Client: The target is a type II toxin-antitoxin system RelE/ParE family toxin from Parabacteroides.

Target sequence: MAYQVKWMPNAQSQRKEILYYGLQAFGLNAARKMRESIIHMADLLERNPYMGMQEPLLSHYTYTYRSFVFHANYKLVYRVDEATYTIIVVAIWDTRREPKSLANDIDL

Starting nanobody, numbered sequentially along the chain: QVKLQESGGGLVQPGESLTLSCAVSVRLSIFKYVGWYRQAPGKQREMVASIISSGVTIYLDSVKGRFTVSRDNTKNTVKLQMNSLKPEDTAIYYCNAYLRTLTSSTEYWGQGTQVTVSS

Consultant: Every structure and binding outcome here is a prediction from modeled complexes, not a measurement.

Client: Does the replacement I58F weaken or strengthen the nanobody's grip on the target?

Consultant: It greatly weakens the predicted grip. Binder I58, in CDR2, rests against target H40, M41, L44 and F68, and with phenylalanine there the complex has no reliable placement. The larger ring may not fit with these neighbors. The starting design remains the template, the best so far, on which each mutant is built.

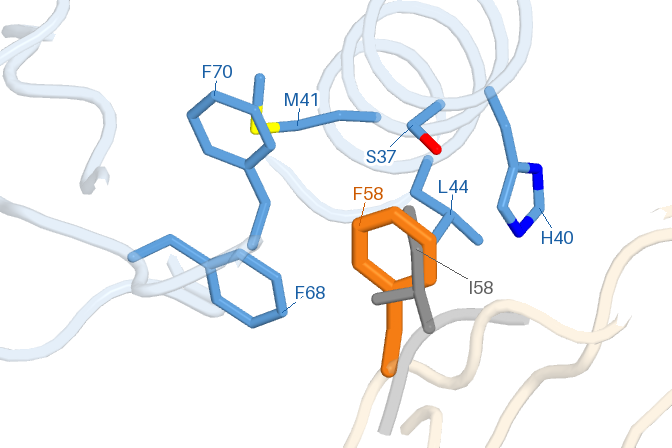
I58F near target H40, M41, L44 and F68, with the old side chain gray, the new one orange and target residues blue. These views use one predicted model apiece and draw its polar contacts as dashes; the text counts only contacts that most of the models share.

Client: So if I introduce V56I, does binding go down?

Consultant: No, predicted binding holds steady. Isoleucine at this CDR2 position touches target K33 and S37, just as valine does, so the extra methyl group finds no new partner. The template is unchanged.

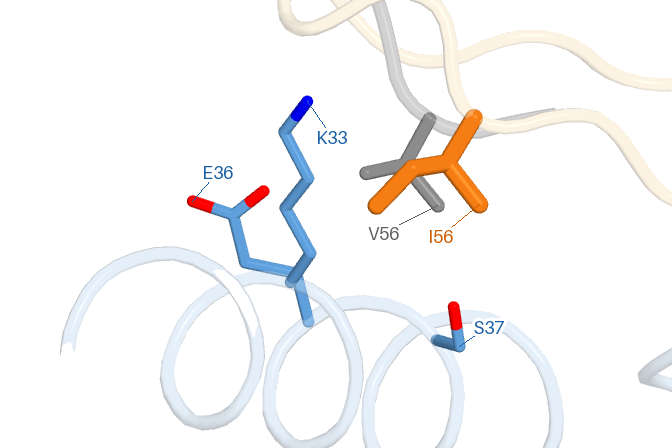
V56I beside target K33, E36 and S37.

Client: What happens to binding if we go with I52F, V56I and I58F together?

Consultant: It is predicted to improve, and this mutant becomes the template. Binder F58 keeps isoleucine's partners and adds target S37, F68's strand neighbor F70 also coming within reach. That nonpolar, partly aromatic patch suits a ring. In CDR2, F52 lies against target H40 but leaves E36, while I56 touches E36, S37 and H40. Since I58F alone does badly and V56I alone does little, the replacements probably depend on one another.

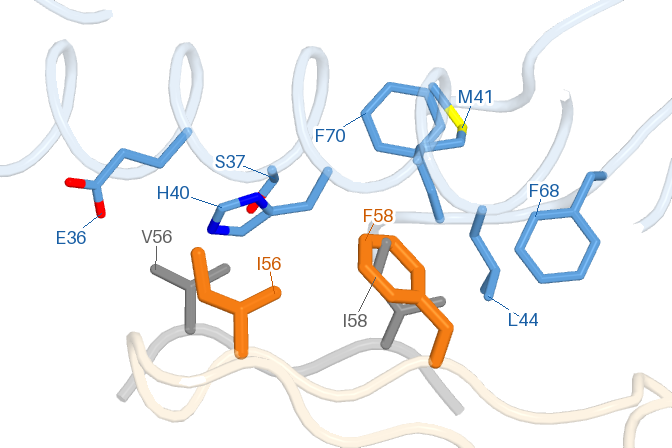
I58F and V56I among target E36, S37, H40, M41, L44, F68 and F70.

Client: Describe how a mutant with S54G, F58L and Y98L binds compared with the template.

Consultant: It binds far more weakly in the model, so none is kept. Glycine cannot make binder S54's side-chain hydrogen bond to target H40, L58 loses target S37 and F68, and L98 in CDR3 only grazes target R47, against which the tyrosine rests. Any of these losses could contribute.

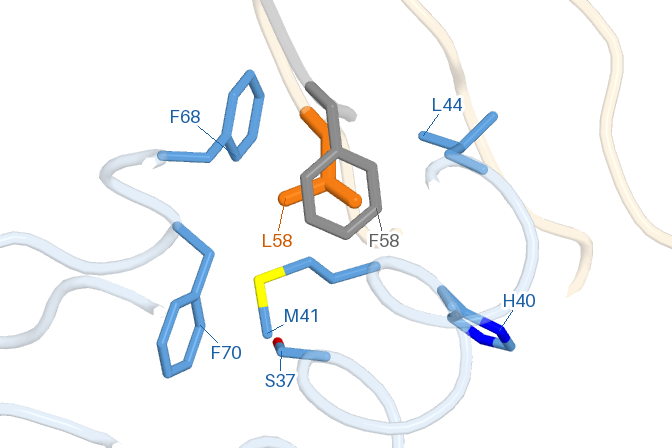
F58L with target S37, H40, M41, L44, F68 and F70.

Client: Would I56Y bind better or worse than the template?

Consultant: Worse, by prediction, so I56 stays. The tyrosine gains a hydrogen bond to the backbone of target F70 but gives up E36, and binder F58 loses its contacts with target S37 and H40. The bulky ring seems to disturb its neighbor's packing more than the new bond repays.

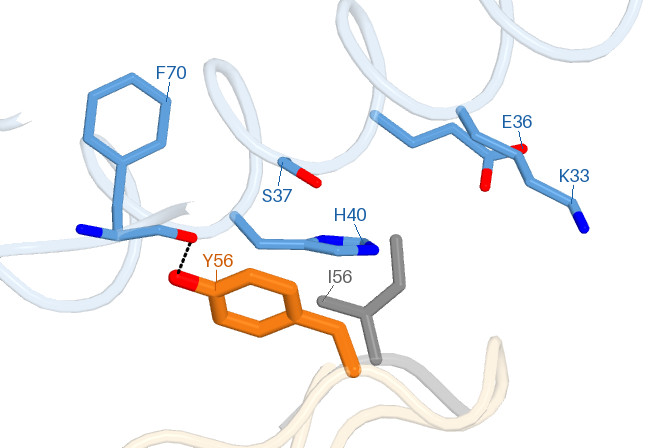
I56Y near target K33, E36, S37, H40 and F70.

Client: If the Y33D mutant were made, would it lose grip?

Consultant: No, its grip is expected to tighten, and it becomes the template. Binder Y33, in CDR1, leans on target L44, whereas aspartate forms a salt bridge with target R47. Pairing with that positive charge is apparently worth more than the ring's packing.

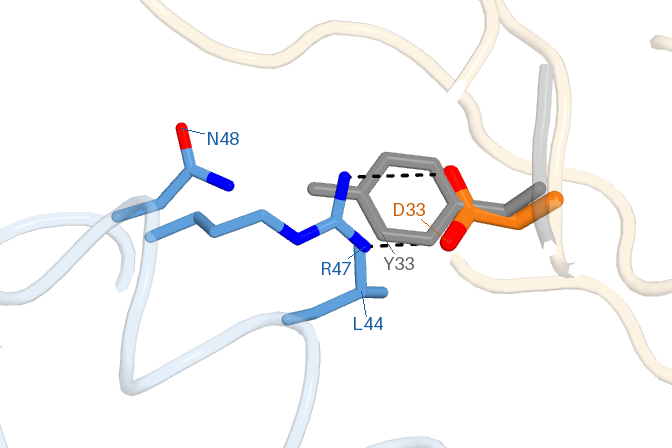
Y33D beside target L44, R47 and N48.

Client: Do K32R and I56V together weaken or strengthen the grip?

Consultant: They weaken the computed grip, and neither is kept. In CDR1, arginine preserves the salt bridge to target D43 but loses lysine's packing against it. The shorter V56 holds target S37 and H40 yet lets go of K33 and E36. Either loss could be responsible.

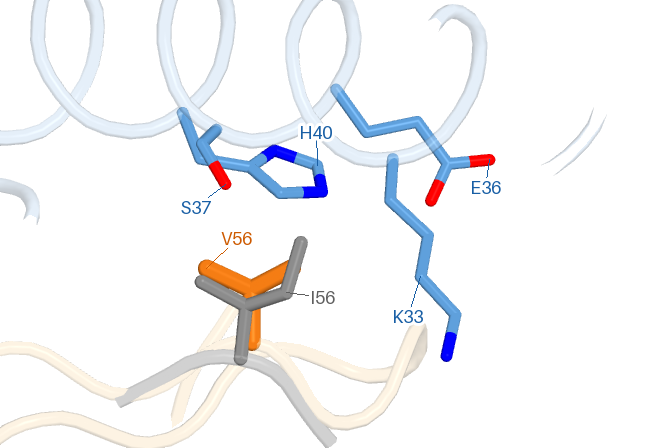
I56V with target K33, E36, S37 and H40.

Client: So if I introduce D33Y and F52T, does binding go down?

Consultant: Yes, predicted binding drops sharply, so the template stands. Binder Y33 touches target H40 and L44 but forfeits the salt bridge to R47. T52 still meets target H40 but not L44, which F52 reaches in this template. Binder S54 also switches its hydrogen bond from target H40 to E36. Undoing the favorable Y33D probably explains part of the drop.

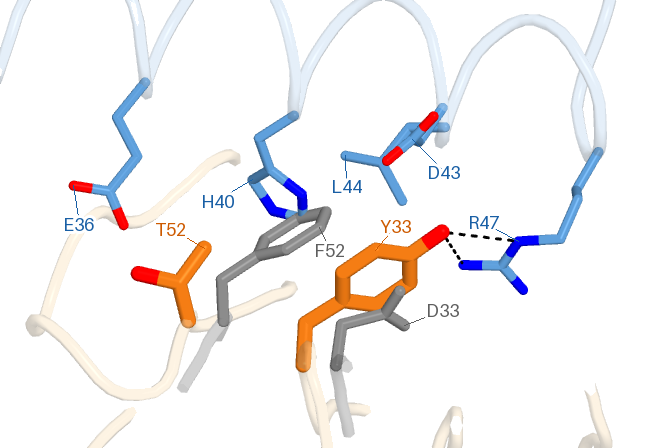
D33Y and F52T near target E36, H40, D43, L44 and R47.

Client: What happens if we go with F52L alone?

Consultant: Binding gets much weaker in the model, so F52 stays. Leucine touches target E36 and H40 but misses L44. Binder S54 again swaps target H40 for E36, and binder I56 loses target S37 and H40. Being hydrophobic is not enough here: the flat ring seems to hold CDR2 in position around the histidine.

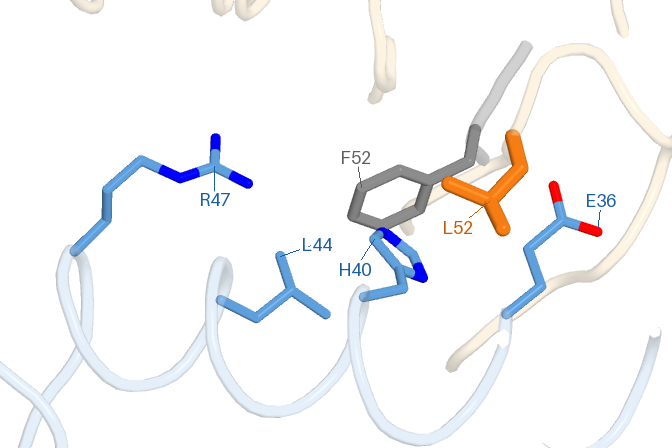
F52L among target E36, H40, L44 and R47.

Client: Describe how the S29F mutant binds compared with the template.

Consultant: It is predicted to bind much as the template does, and is not carried forward. Neither serine nor phenylalanine at this CDR1 position makes lasting contact with the target, so the ring has nothing to work against.

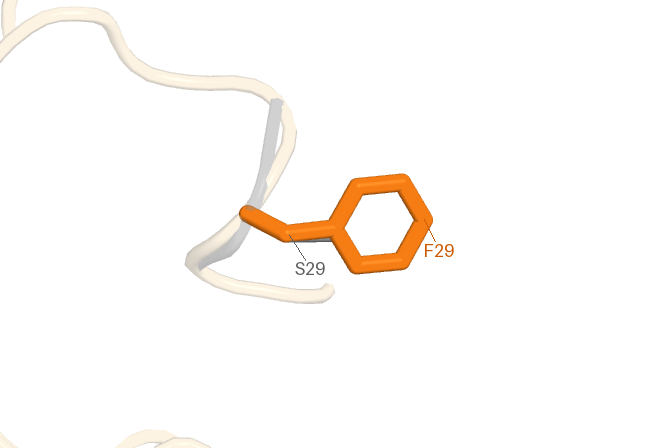
S29F, with no target residue close enough to be drawn.

Client: Would a mutant with D33T and F52A bind better or worse?

Consultant: Far worse, the prediction says, and both are dropped. Binder T33 offers target R47 a neutral hydrogen bond in place of a salt bridge. A52 touches target H40 but not L44, and binder S54 loses its bond to H40. New polar contacts, including a salt bridge from binder R100 to target E46, evidently do not compensate.

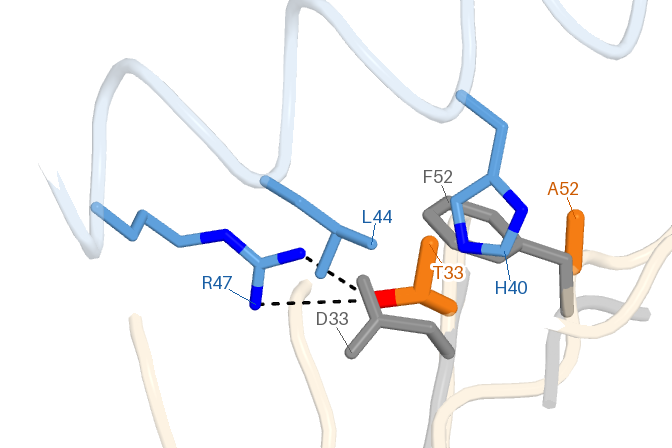
F52A and D33T with target H40, L44 and R47.

Client: If the Y98W mutant were made, would it lose grip?

Consultant: No, its modeled grip stays about the same. Tryptophan rests on target R47 as tyrosine does, and also reaches D43. Either flat ring can lie along an arginine, and the extra contact brings no clear gain, so the template keeps Y98.

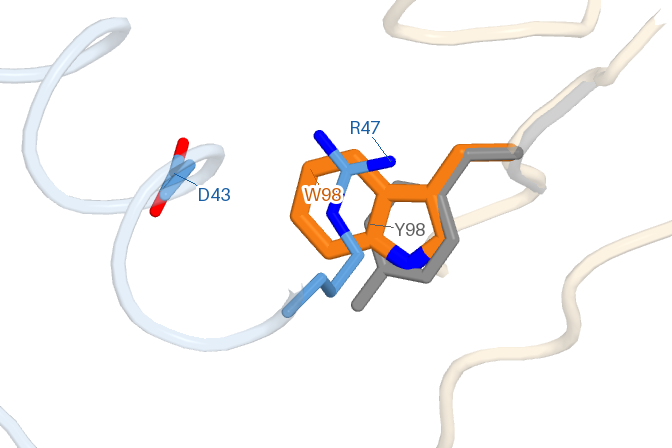
Y98W beside target D43 and R47.

Client: Do F58L, Y98W and R100L together weaken or strengthen the grip?

Consultant: They weaken it severely in the prediction, so none is kept. No dependable complex emerges, leaving no new contacts to read. The mutant removes binder F58's ring from the nonpolar patch and CDR3 R100's salt bridge to target D43. Y98W is harmless alone, so suspicion falls on the other two or on the combination.

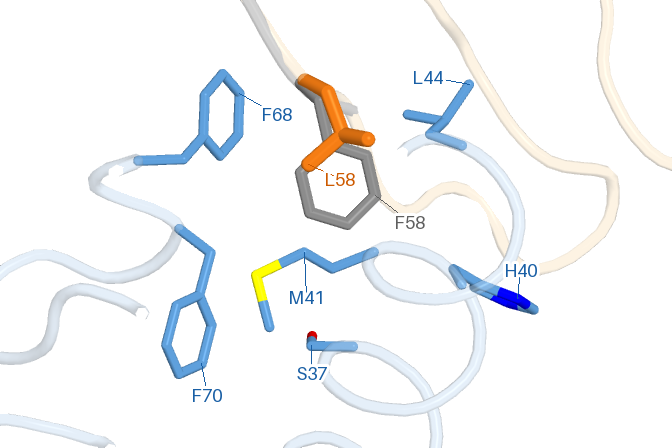
F58L laid onto the template's pose, with target S37, H40, M41, L44, F68 and F70.

Client: So if I introduce D33N, F52P and R100P, does binding go down?

Consultant: Yes, it is expected to fall steeply, and the template stands. Binder N33 touches target H40 and hydrogen-bonds to R47, but lacks the charge for a salt bridge. P52 keeps target H40 without L44, and P100 loses target D43. Prolines may also distort the loops, though the individual effects cannot be separated.

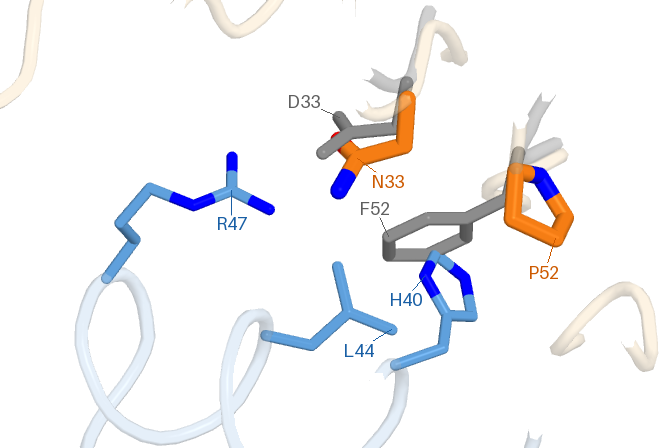
D33N and F52P near target H40, L44 and R47.

Client: What happens if we go with R100S and E107N?

Consultant: Predicted binding improves, and this mutant becomes the template. The contacts do not explain why. In CDR3, S100 gives up the salt bridge to target D43, and N107 only brushes target R47, against which the glutamate packs. Binder D33 even ends up near the like charge of target D43. Neither replacement can be credited alone, but R100's salt bridge is dispensable in this combination.

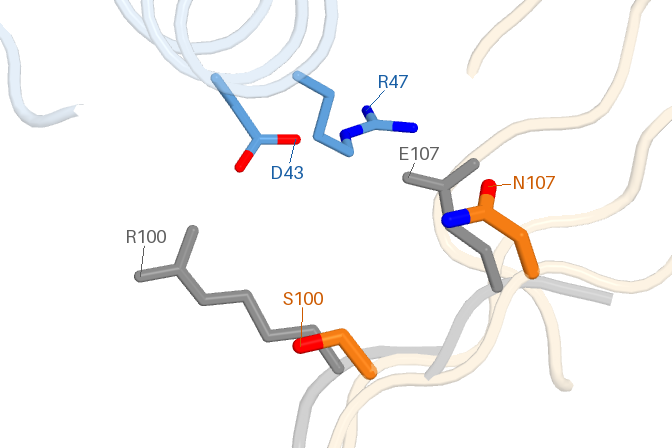
E107N and R100S with target D43 and R47.

Client: Describe how a mutant with F52R and F58R binds compared with the template.

Consultant: It is computed to bind far more weakly, with no settled position on the target, so both phenylalanines stay. Binder F52 covers target H40, and F58 fills the patch around M41, L44, F68 and F70. Arginines would bring charges that are probably costly to bury there.

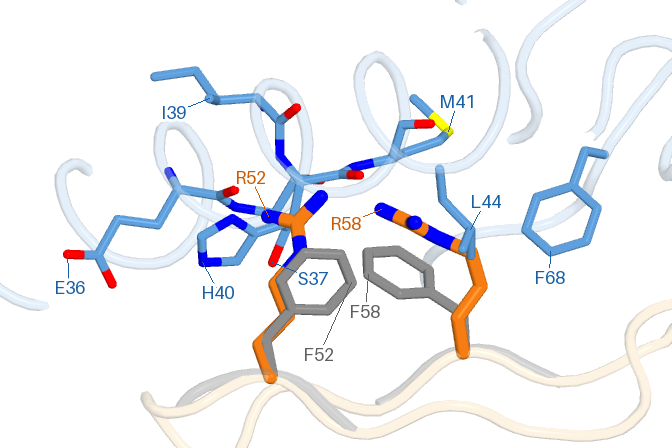
F58R and F52R laid onto the template's pose, near target E36, S37, H40, M41, L44 and F68.

Client: Would a mutant with K32Q, F58H and Y98I bind better or worse?

Consultant: Much worse by prediction, and none is kept. The model finds no convincing arrangement, so I can only reason from the template. Glutamine removes the charge that pairs with target D43, histidine puts a smaller, polar ring into the nonpolar patch, and isoleucine takes away the flat face against target R47.

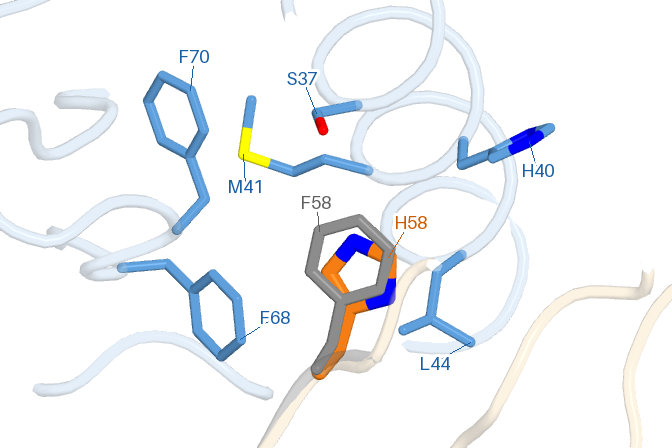
F58H laid onto the template's pose, with target S37, H40, M41, L44, F68 and F70.

Client: If a mutant with S54H, I56E and Y98E were made, would it lose grip?

Consultant: Yes, its predicted grip loosens drastically, with no trustworthy placement, so the template stays. Histidine may crowd the spot where binder S54 bonds to target H40. E56 would replace isoleucine's packing with a negative charge near target E36, and E98 would remove the ring from target R47. Which matters most is unclear.

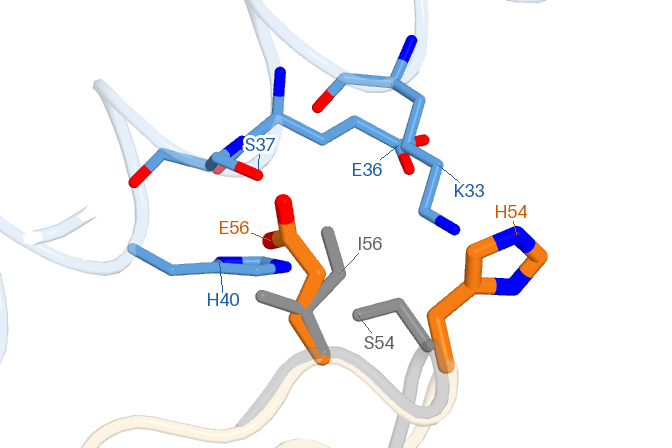
I56E and S54H laid onto the template's pose, near target K33, E36, S37 and H40.

Client: Which design is best overall?

Consultant: The template carrying Y33D, I52F, V56I, I58F, R100S and E107N. It is predicted to bind far better than the starting nanobody, and its interface is modeled with confidence.

Its sequence: QVKLQESGGGLVQPGESLTLSCAVSVRLSIFKDVGWYRQAPGKQREMVASIFSSGITFYLDSVKGRFTVSRDNTKNTVKLQMNSLKPEDTAIYYCNAYLSTLTSSTNYWGQGTQVTVSS

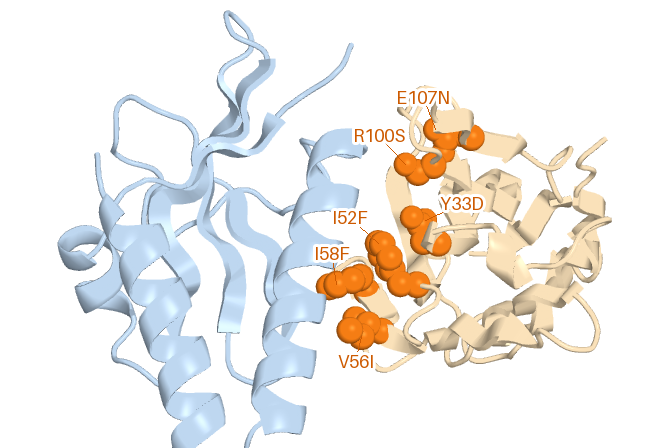
The whole final complex, with the target pale blue, the binder pale orange and side chains that differ from the start as orange spheres.

Client: What does this target want from a binder?

Consultant: The predictions favor a CDR2 fitted closely to the target's helical face. Binder 52 wants an aromatic ring on target H40. Binder 58 favors phenylalanine against target M41, L44, F68 and F70, though that works here only alongside F52 and I56. At 56 they favor a medium, branched hydrophobic side chain, and the small, polar S54 stays bonded to target H40.

In CDR1 they favor aspartate at 33 facing target R47, with K32 retained opposite D43. In CDR3, either tyrosine or tryptophan at 98 serves against target R47, and neutral S100 and N107 are favored as a pair. The framework contributes too, though untested: binder Y37 bonds to target N48, binder M47 rests on target L44 and F68, and binder K64 bonds to the backbone of target V69.

They argue against losing the ring at 52, putting tyrosine at 56 or neutralizing D33 and, less certainly, against smaller or charged residues at 58. Added bulk out of the target's reach, as at 29, brings no predicted gain.